The binder covered a surface formed by the target's N-terminal helix, nearby strands and the loops at their ends, where hydrophobic side chains lay among charged ones. The target was a DUF4440 domain-containing protein from Gammaproteobacteria, and the binder was a helical minibinder of 75 residues.

Target sequence: MDILIEQEKALHQPGVRKNGEEIHRLLHPEFVEVGKSGVTYNFEDMLKNMEQEPDTQPPVHSQDFVCMTLKPSVQMLLYKTALINEQGEYFDHAKRSSIWMFTGEGWQLVYHQGTLCEAFEVTQ

Starting binder: VSDDDLSPEEEQYIILLLAIHDRASERLDDPSVSARQRRRYERVRERIRELARSPPNPDPAEALAELRRIERQLD

Predicted starting complex, target first:
């Protein structure tokens, strides 16, 4: 399922996150996210938040992707992230889950959840 | 969110779309591929990325035939 991992990683990139056309292609209109604080965000919330993100946000590192086929058109990704500060140190470690669905618009993200976790060994 | 009503052609399209990208990536992980082969496999992946982010051809048989033509480029 490397294509879905690539699409997930694209959503971490500032260029994609600030591109409304790409967001409409990649996110399902009924998209829901539960953030690390427990707050729920819908599609409109996410579009607004992404547009307002500062250009100085730390880069995202991701690793340990597992893809679970729920059915051919519904794929679940499990993986880990950490942010990278200006000194190259990892922080804000999280475990993440995403559900991608094949629709009439292509593969679209329908659900995402991130949960803060203890630091893990970073691999490249 | 529901998509319970997949036709056989729609299911085959989804499976093949994902499989072609995975197979091209596996080929590119082989250090012995030639530069010409590498360029060809990279073009296959790029085409699949475009299809994965776009509405499929509304004719399911033609959509599937397109994927089979792309798949043959991995031969």
């Amino acid at each position: 399922m490397d294509i879905l991992i690539e699409q997930e990683k694209a959503l971490h990139q500032p260029g994609v996150r600030k591109n409304g056309e790409e967001i409409h292609r990649l996110l399902h209109p009924e998209f829901v996210e539960v953030g690390k604080s427990g707050v729920t965000y819908n599609f409109e919330d996410m579009l607004k938040n992404m547009e307002q993100e500062p250009d100085t946000q730390p880069p995202v590192h991701s690793q340990d992707f597992v893809c679970m086929t729920l059915k051919p058109s519904v794929q679940m990704l499990l993986y880990k992230t950490a942010l990278i500060n200006e000194q190259g140190e990892y922080f804000d470690h999280a475990k993440r889950s995403s559900i991608w669905m094949f629709t009439g618009e292509g593969w679209q993200l329908v659900y995402h959840q991130g949960t803060l976790c203890e630091a893990f060994e970073v691999t490249q | 969110v529901s998509d319970d009503d997949l036709s056989p052609e729609e299911e085959q399209y989804i499976i093949l779309l994902l499989a072609i990208h995975d197979r091209a990536s596996e080929r590119l992980d082989d250090p012995s591929v030639s530069a010409r082969q590498r360029r060809r496999y990279e073009r296959v992946r790029e085409r699949i990325r475009e299809l994965a982010r776009s509405p499929p051809n509304p004719d399911p048989a033609e959509a599937l035939a397109e994927l089979r033509r792309i798949e043959r480029q991995l031969d």

All interfaces were modelled, and all effects on binding were predicted by scoring those models, not measured. Each design was compared with the baseline, the best binder up to that point.

## Design 1: D3→P and L17→V

Swapping D3→P and L17→V left the score about level. In the binder's N-terminal loop, D3 had made a salt bridge with target K71 and a hydrogen bond to target S73, whereas proline kept no lasting contact. Position 17, in the first helix, only grazed the target with either side chain. Binder L18 newly met target L4, perhaps offsetting the losses. The baseline stayed.

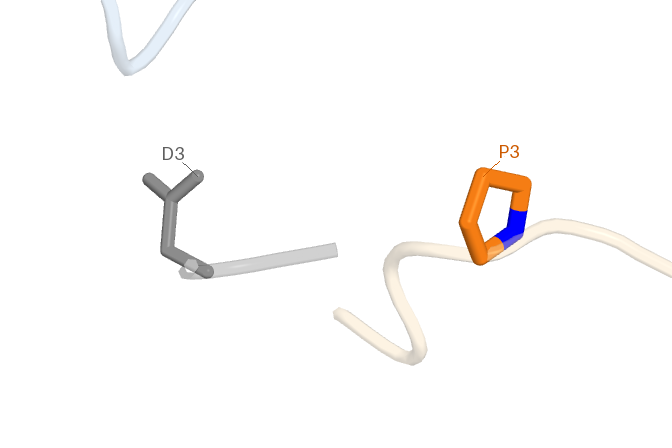
D3→P, with no target residue near enough to draw; close-ups show old side chains in gray, new ones in orange and target residues in blue. Here and below, any dashes link polar atoms that lie close in one sampled model; the text goes by what most predictions agree on, which may be fewer bonds.

## Design 2: H21→F and P55→Y

With H21→F and P55→Y, the design ranked far lower. H21, in the first helix, had rested against target D2 and I3 and hydrogen-bonded to E6 and the I3 backbone. Loop residue P55 had merely brushed target G104 and E105. The variant could not be placed reliably, and this pair alone could not show which swap mattered.

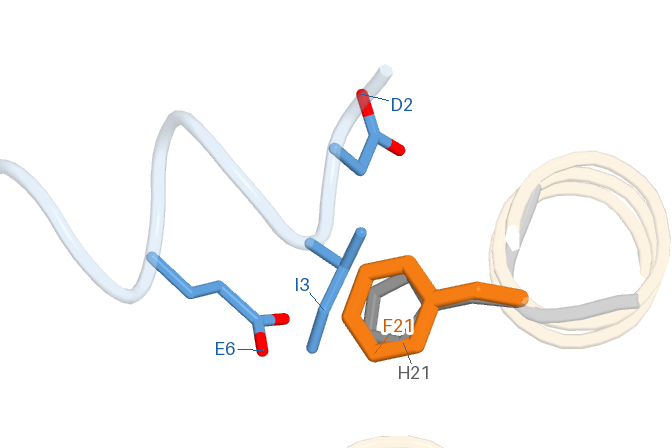
H21→F overlaid on the baseline pose, beside target D2, I3 and E6.

## Design 3: H21→F

H21→F alone was also far inferior by the score, again with an uncertain binding position. This swap was therefore enough to cause a large drop. Phenylalanine cannot make histidine's side-chain hydrogen bonds, which this baseline may have depended on.

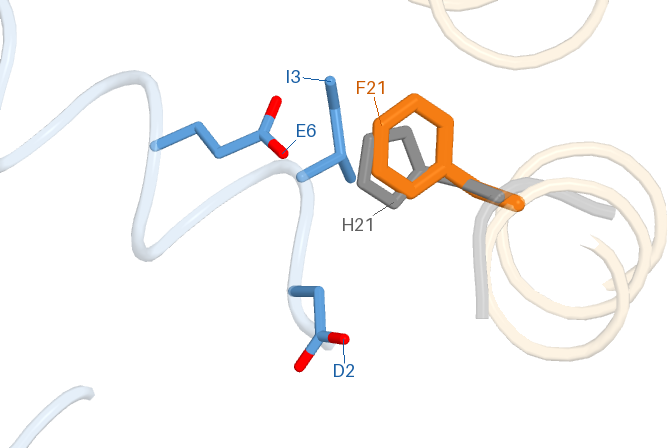
H21→F superimposed on the baseline pose, with target D2, I3 and E6.

## Design 4: L18→A

The L18→A design ranked far lower. From the first helix, leucine had packed against target M1 and W107. No dependable pose emerged for alanine, whose methyl group was probably too short to fill that hydrophobic space.

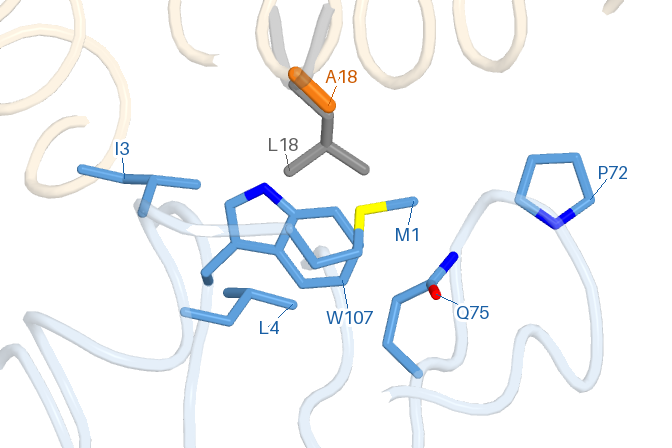
L18→A overlaid on the baseline pose, among target M1, I3, L4, P72, Q75 and W107.

## Design 5: R49→M

R49→M was inferior by the score. Arginine, in the second helix, had lain against target I3 and formed a salt bridge with E6. Methionine offers a long nonpolar chain but no charge, so losing that bridge was a plausible cause, although the variant's placement was too uncertain to confirm it.

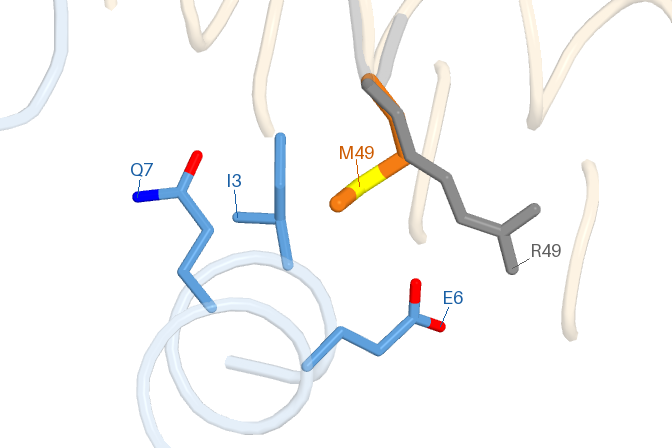
R49→M near target I3, E6 and Q7.

## Design 6: L6→A

Shortening a loop residue, L6→A, lowered the ranking. Leucine had only skimmed target S73, and the variant had no reliable pose. So slight a contact did not explain the drop.

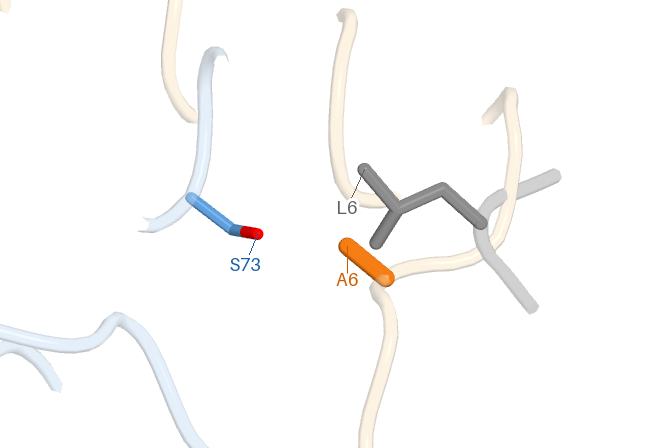
L6→A overlaid on the baseline pose, next to target S73.

## Design 7: D22→R and S54→A

Together, D22→R and S54→A ranked higher. Binder D22, in the first helix, had hydrogen-bonded to the backbone of target M1 and D2, but it held a negative charge close to the acidic D2 side chain. Arginine replaced that repulsion with a salt bridge. Loop position 54 lightly touched target E105 and G106 both before and after. The charge reversal seemed the likelier cause, though neither swap was tested alone. Both entered the baseline.

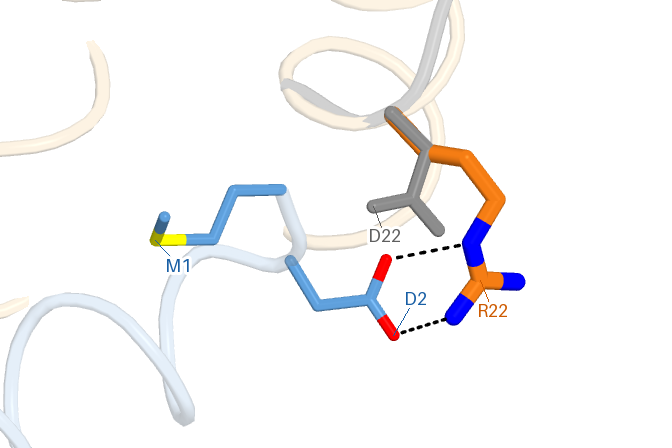
D22→R beside target M1 and D2.

## Design 8: D3→E and R49→K

The pair D3→E and R49→K proved far inferior by the score, although both swaps preserved charge. Glutamate lost the contacts D3 had made with target K71, S73 and M101. Lysine kept the salt bridge to target E6 but left I3, and binder H21 and R45 lost their bonds to E6. Side-chain geometry apparently mattered as well as charge, but the two swaps could not be separated.

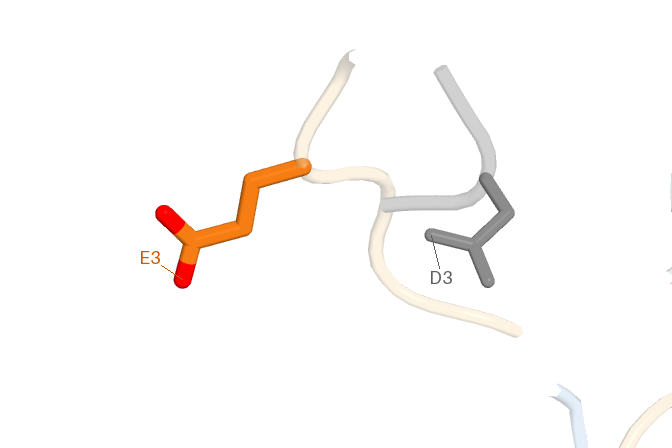
D3→E, with the old binder overlaid on the new pose and no target residue within drawing range.

## Design 9: I14→Y

I14→Y ranked far below the baseline. Isoleucine, in the first helix, had nestled among target P72, S73, F102 and W107. The tyrosine variant could not be positioned with confidence, and its ring may have been too bulky for that recess.

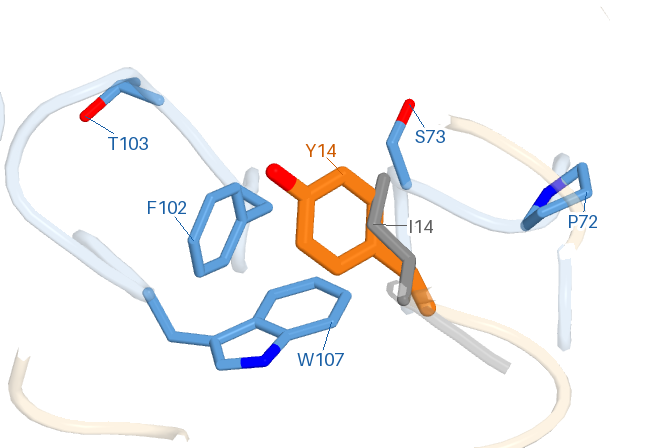
I14→Y among target P72, S73, F102, T103 and W107.

## Design 10: H21→F

On the baseline carrying R22 and A54, H21→F was far superior by the score. Here histidine had touched target I3 and hydrogen-bonded to E6 and the M1 backbone. Phenylalanine instead packed across M1, D2 and I3, while binder S25 gained packing and a backbone hydrogen bond with M1.

The same swap had ranked far lower on the starting binder. Possibly R22's salt bridge now secured the target's N-terminus, making histidine's hydrogen bonds dispensable and letting the larger ring pay off. F21 was carried forward.

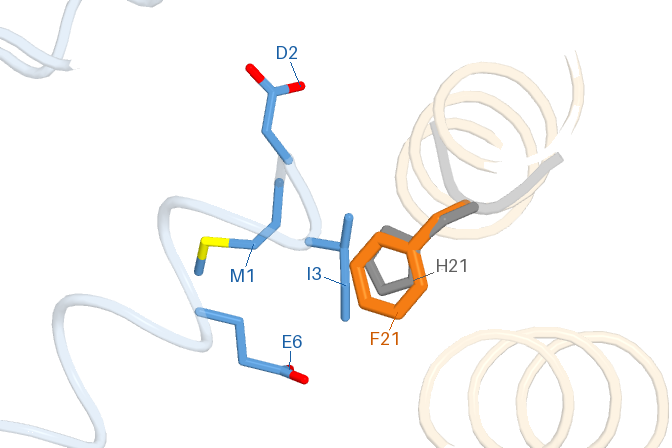
H21→F against target M1, D2, I3 and E6.

## Design 11: E11→F

Another aromatic swap in the first helix, E11→F, ranked far lower. Both side chains leaned on target P72, so the ring found no new partner. Binder D3 lost its salt bridge with target K71, and S25 its hydrogen bond to target M1. The ring may have shifted the binder, and it also removed a negative charge near K71.

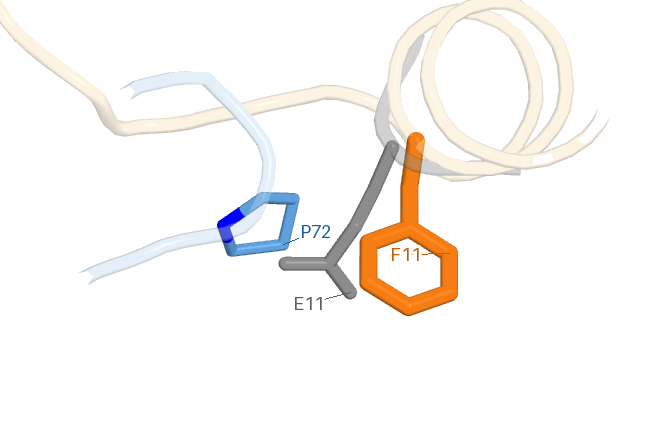
E11→F next to target P72.

## Design 12: R53→H

The score placed R53→H below the baseline. From the second helix, arginine had formed a salt bridge with target E22. The shorter, mostly neutral histidine hydrogen-bonded to target Q7 and packed against Q7 and L26, which apparently did not make up for the lost charge pair.

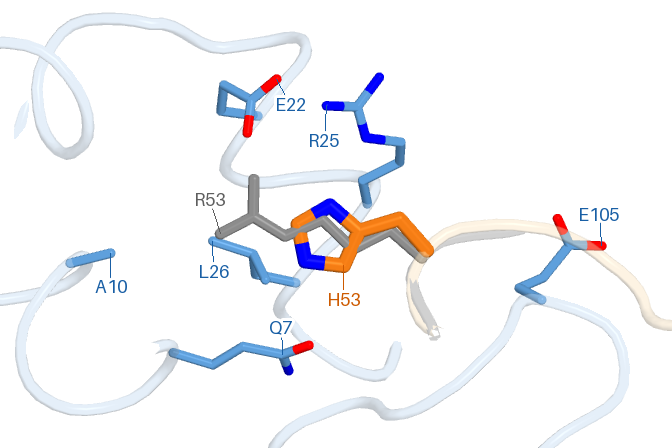
R53→H with target Q7, A10, E22, R25, L26 and E105.

## Design 13: L18→F

L18→F was inferior by the score. In this baseline leucine contacted target Q75 and W107, and phenylalanine added M1, I3 and L4. However, binder I15 came away from target P72, and S25 from target M1, suggesting that the ring displaced its neighbours. Taken with the alanine result, this pointed to a space suited to leucine's size.

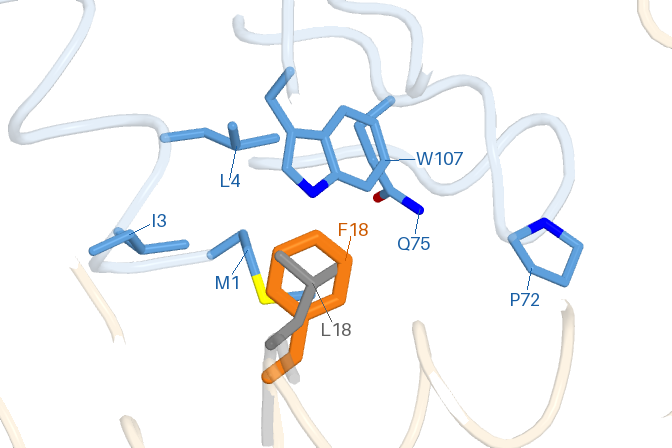
L18→F among target M1, I3, L4, P72, Q75 and W107.

## Design 14: V1→N and R49→I

Combining V1→N with R49→I gave a lower ranking. The binder's terminal valine had packed against target E30, M101 and V110, whereas polar asparagine left that patch and only brushed T69 and P72. Isoleucine still touched target I3 and E6 but could not form the salt bridge. Either loss could have contributed.

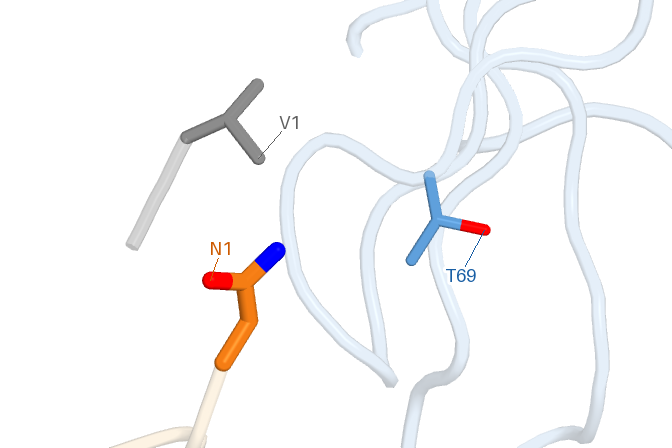
V1→N near target T69, with the old binder overlaid on the new pose.

## Design 15: A52→K

A52→K ranked far lower. Alanine, in the second helix, had shared a backbone hydrogen bond with target W107. Lysine lost it, reached target I3 and Q7, and brought a positive charge near target R25. Binder R53 also lost its salt bridge, and P55 and P56 their packing. Bulk and repulsion probably pushed this segment out of place.

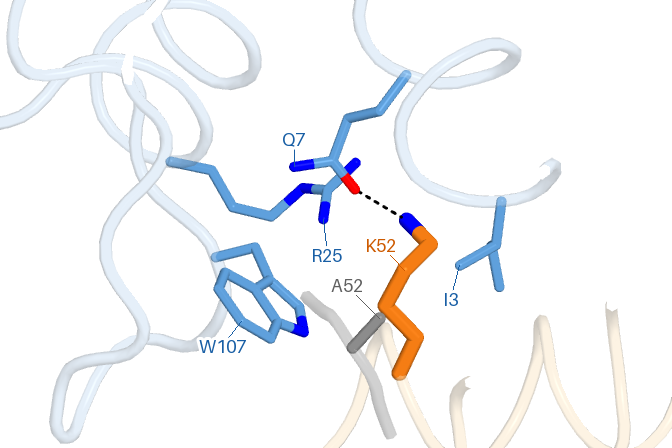
A52→K with target I3, Q7, R25 and W107.

## Design 16: I14→A

The I14→A design was superior by the score. Alanine gave up target P72 but still touched S73, F102 and W107, and its backbone gained a hydrogen bond to W107. Binder E11 formed a salt bridge with target K71, and L18 reached target L4. The smaller side chain seemingly let the helix settle closer. A14 joined the baseline.

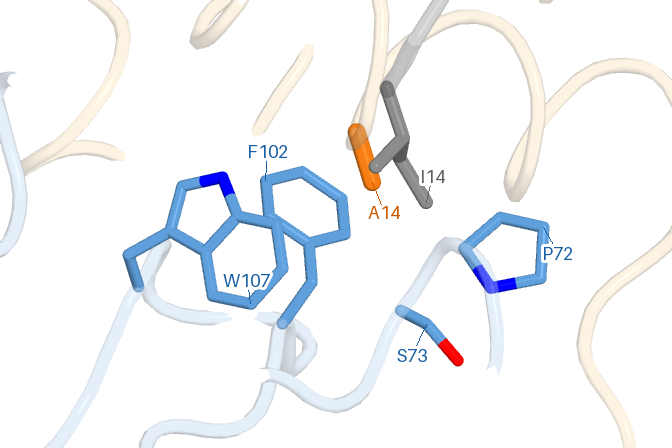
I14→A among target P72, S73, F102 and W107.

## Design 17: A14→M

A14→M was far inferior by the score. Methionine regained target P72, but both the backbone hydrogen bond to W107 and binder E11's salt bridge disappeared. Like the tyrosine and isoleucine results, this suggested that the site had little room. Alanine stayed.

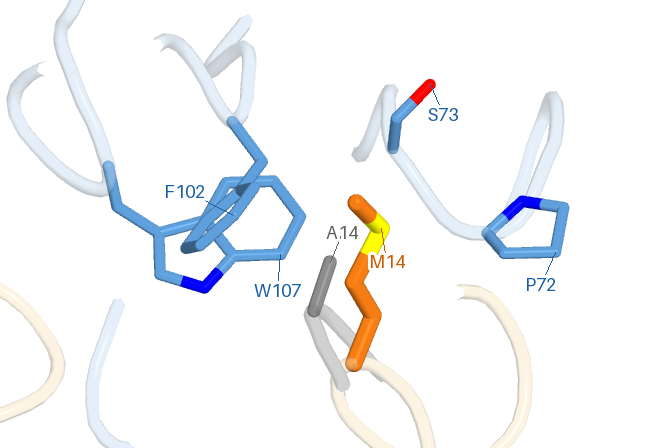
A14→M beside target P72, S73, F102 and W107.

## The resulting binder

The best was design 16, carrying I14→A, H21→F, D22→R and S54→A. It ranked far higher than the starting binder, and its interface was predicted with confidence.

Final binder: VSDDDLSPEEEQYAILLLAIFRRASERLDDPSVSARQRRRYERVRERIRELARAPPNPDPAEALAELRRIERQLD

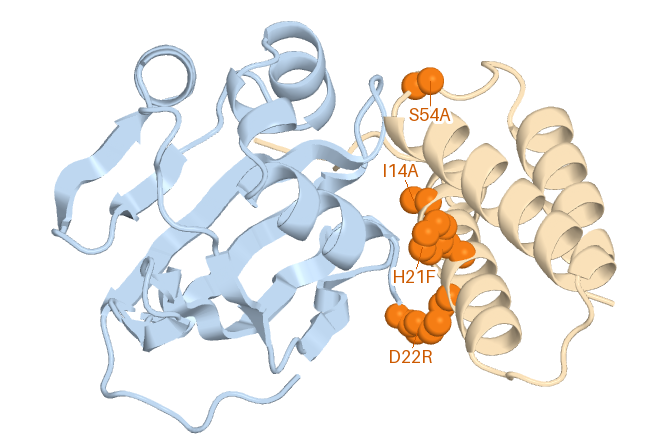
The final complex, with the target in pale blue, the binder in pale orange and the changed side chains as orange spheres.

## What this target wants

The predictions favored a close fit around target W107: alanine at binder positions 14 and 52, where the backbone made hydrogen bonds, and a medium-sized leucine at 18. At the target's N-terminus they favored phenylalanine at 21, but only in a binder that already carried R22, opposite target D2, and A54.

Around this core, the preferred binder kept R49 and R53 against target E6 and E22, acidic D3 and E11 against target K71, and V1 on the patch formed by target M101 and V110. The evidence for V1 and D3 was weaker, since neither was swapped alone.

The models argued against bulk at 14 and 52, a ring at 11 or 18, trimming L6 or L18 to alanine, and like charges facing each other. Extra contacts did not improve predicted binding when they came at the cost of an established salt bridge or backbone hydrogen bond.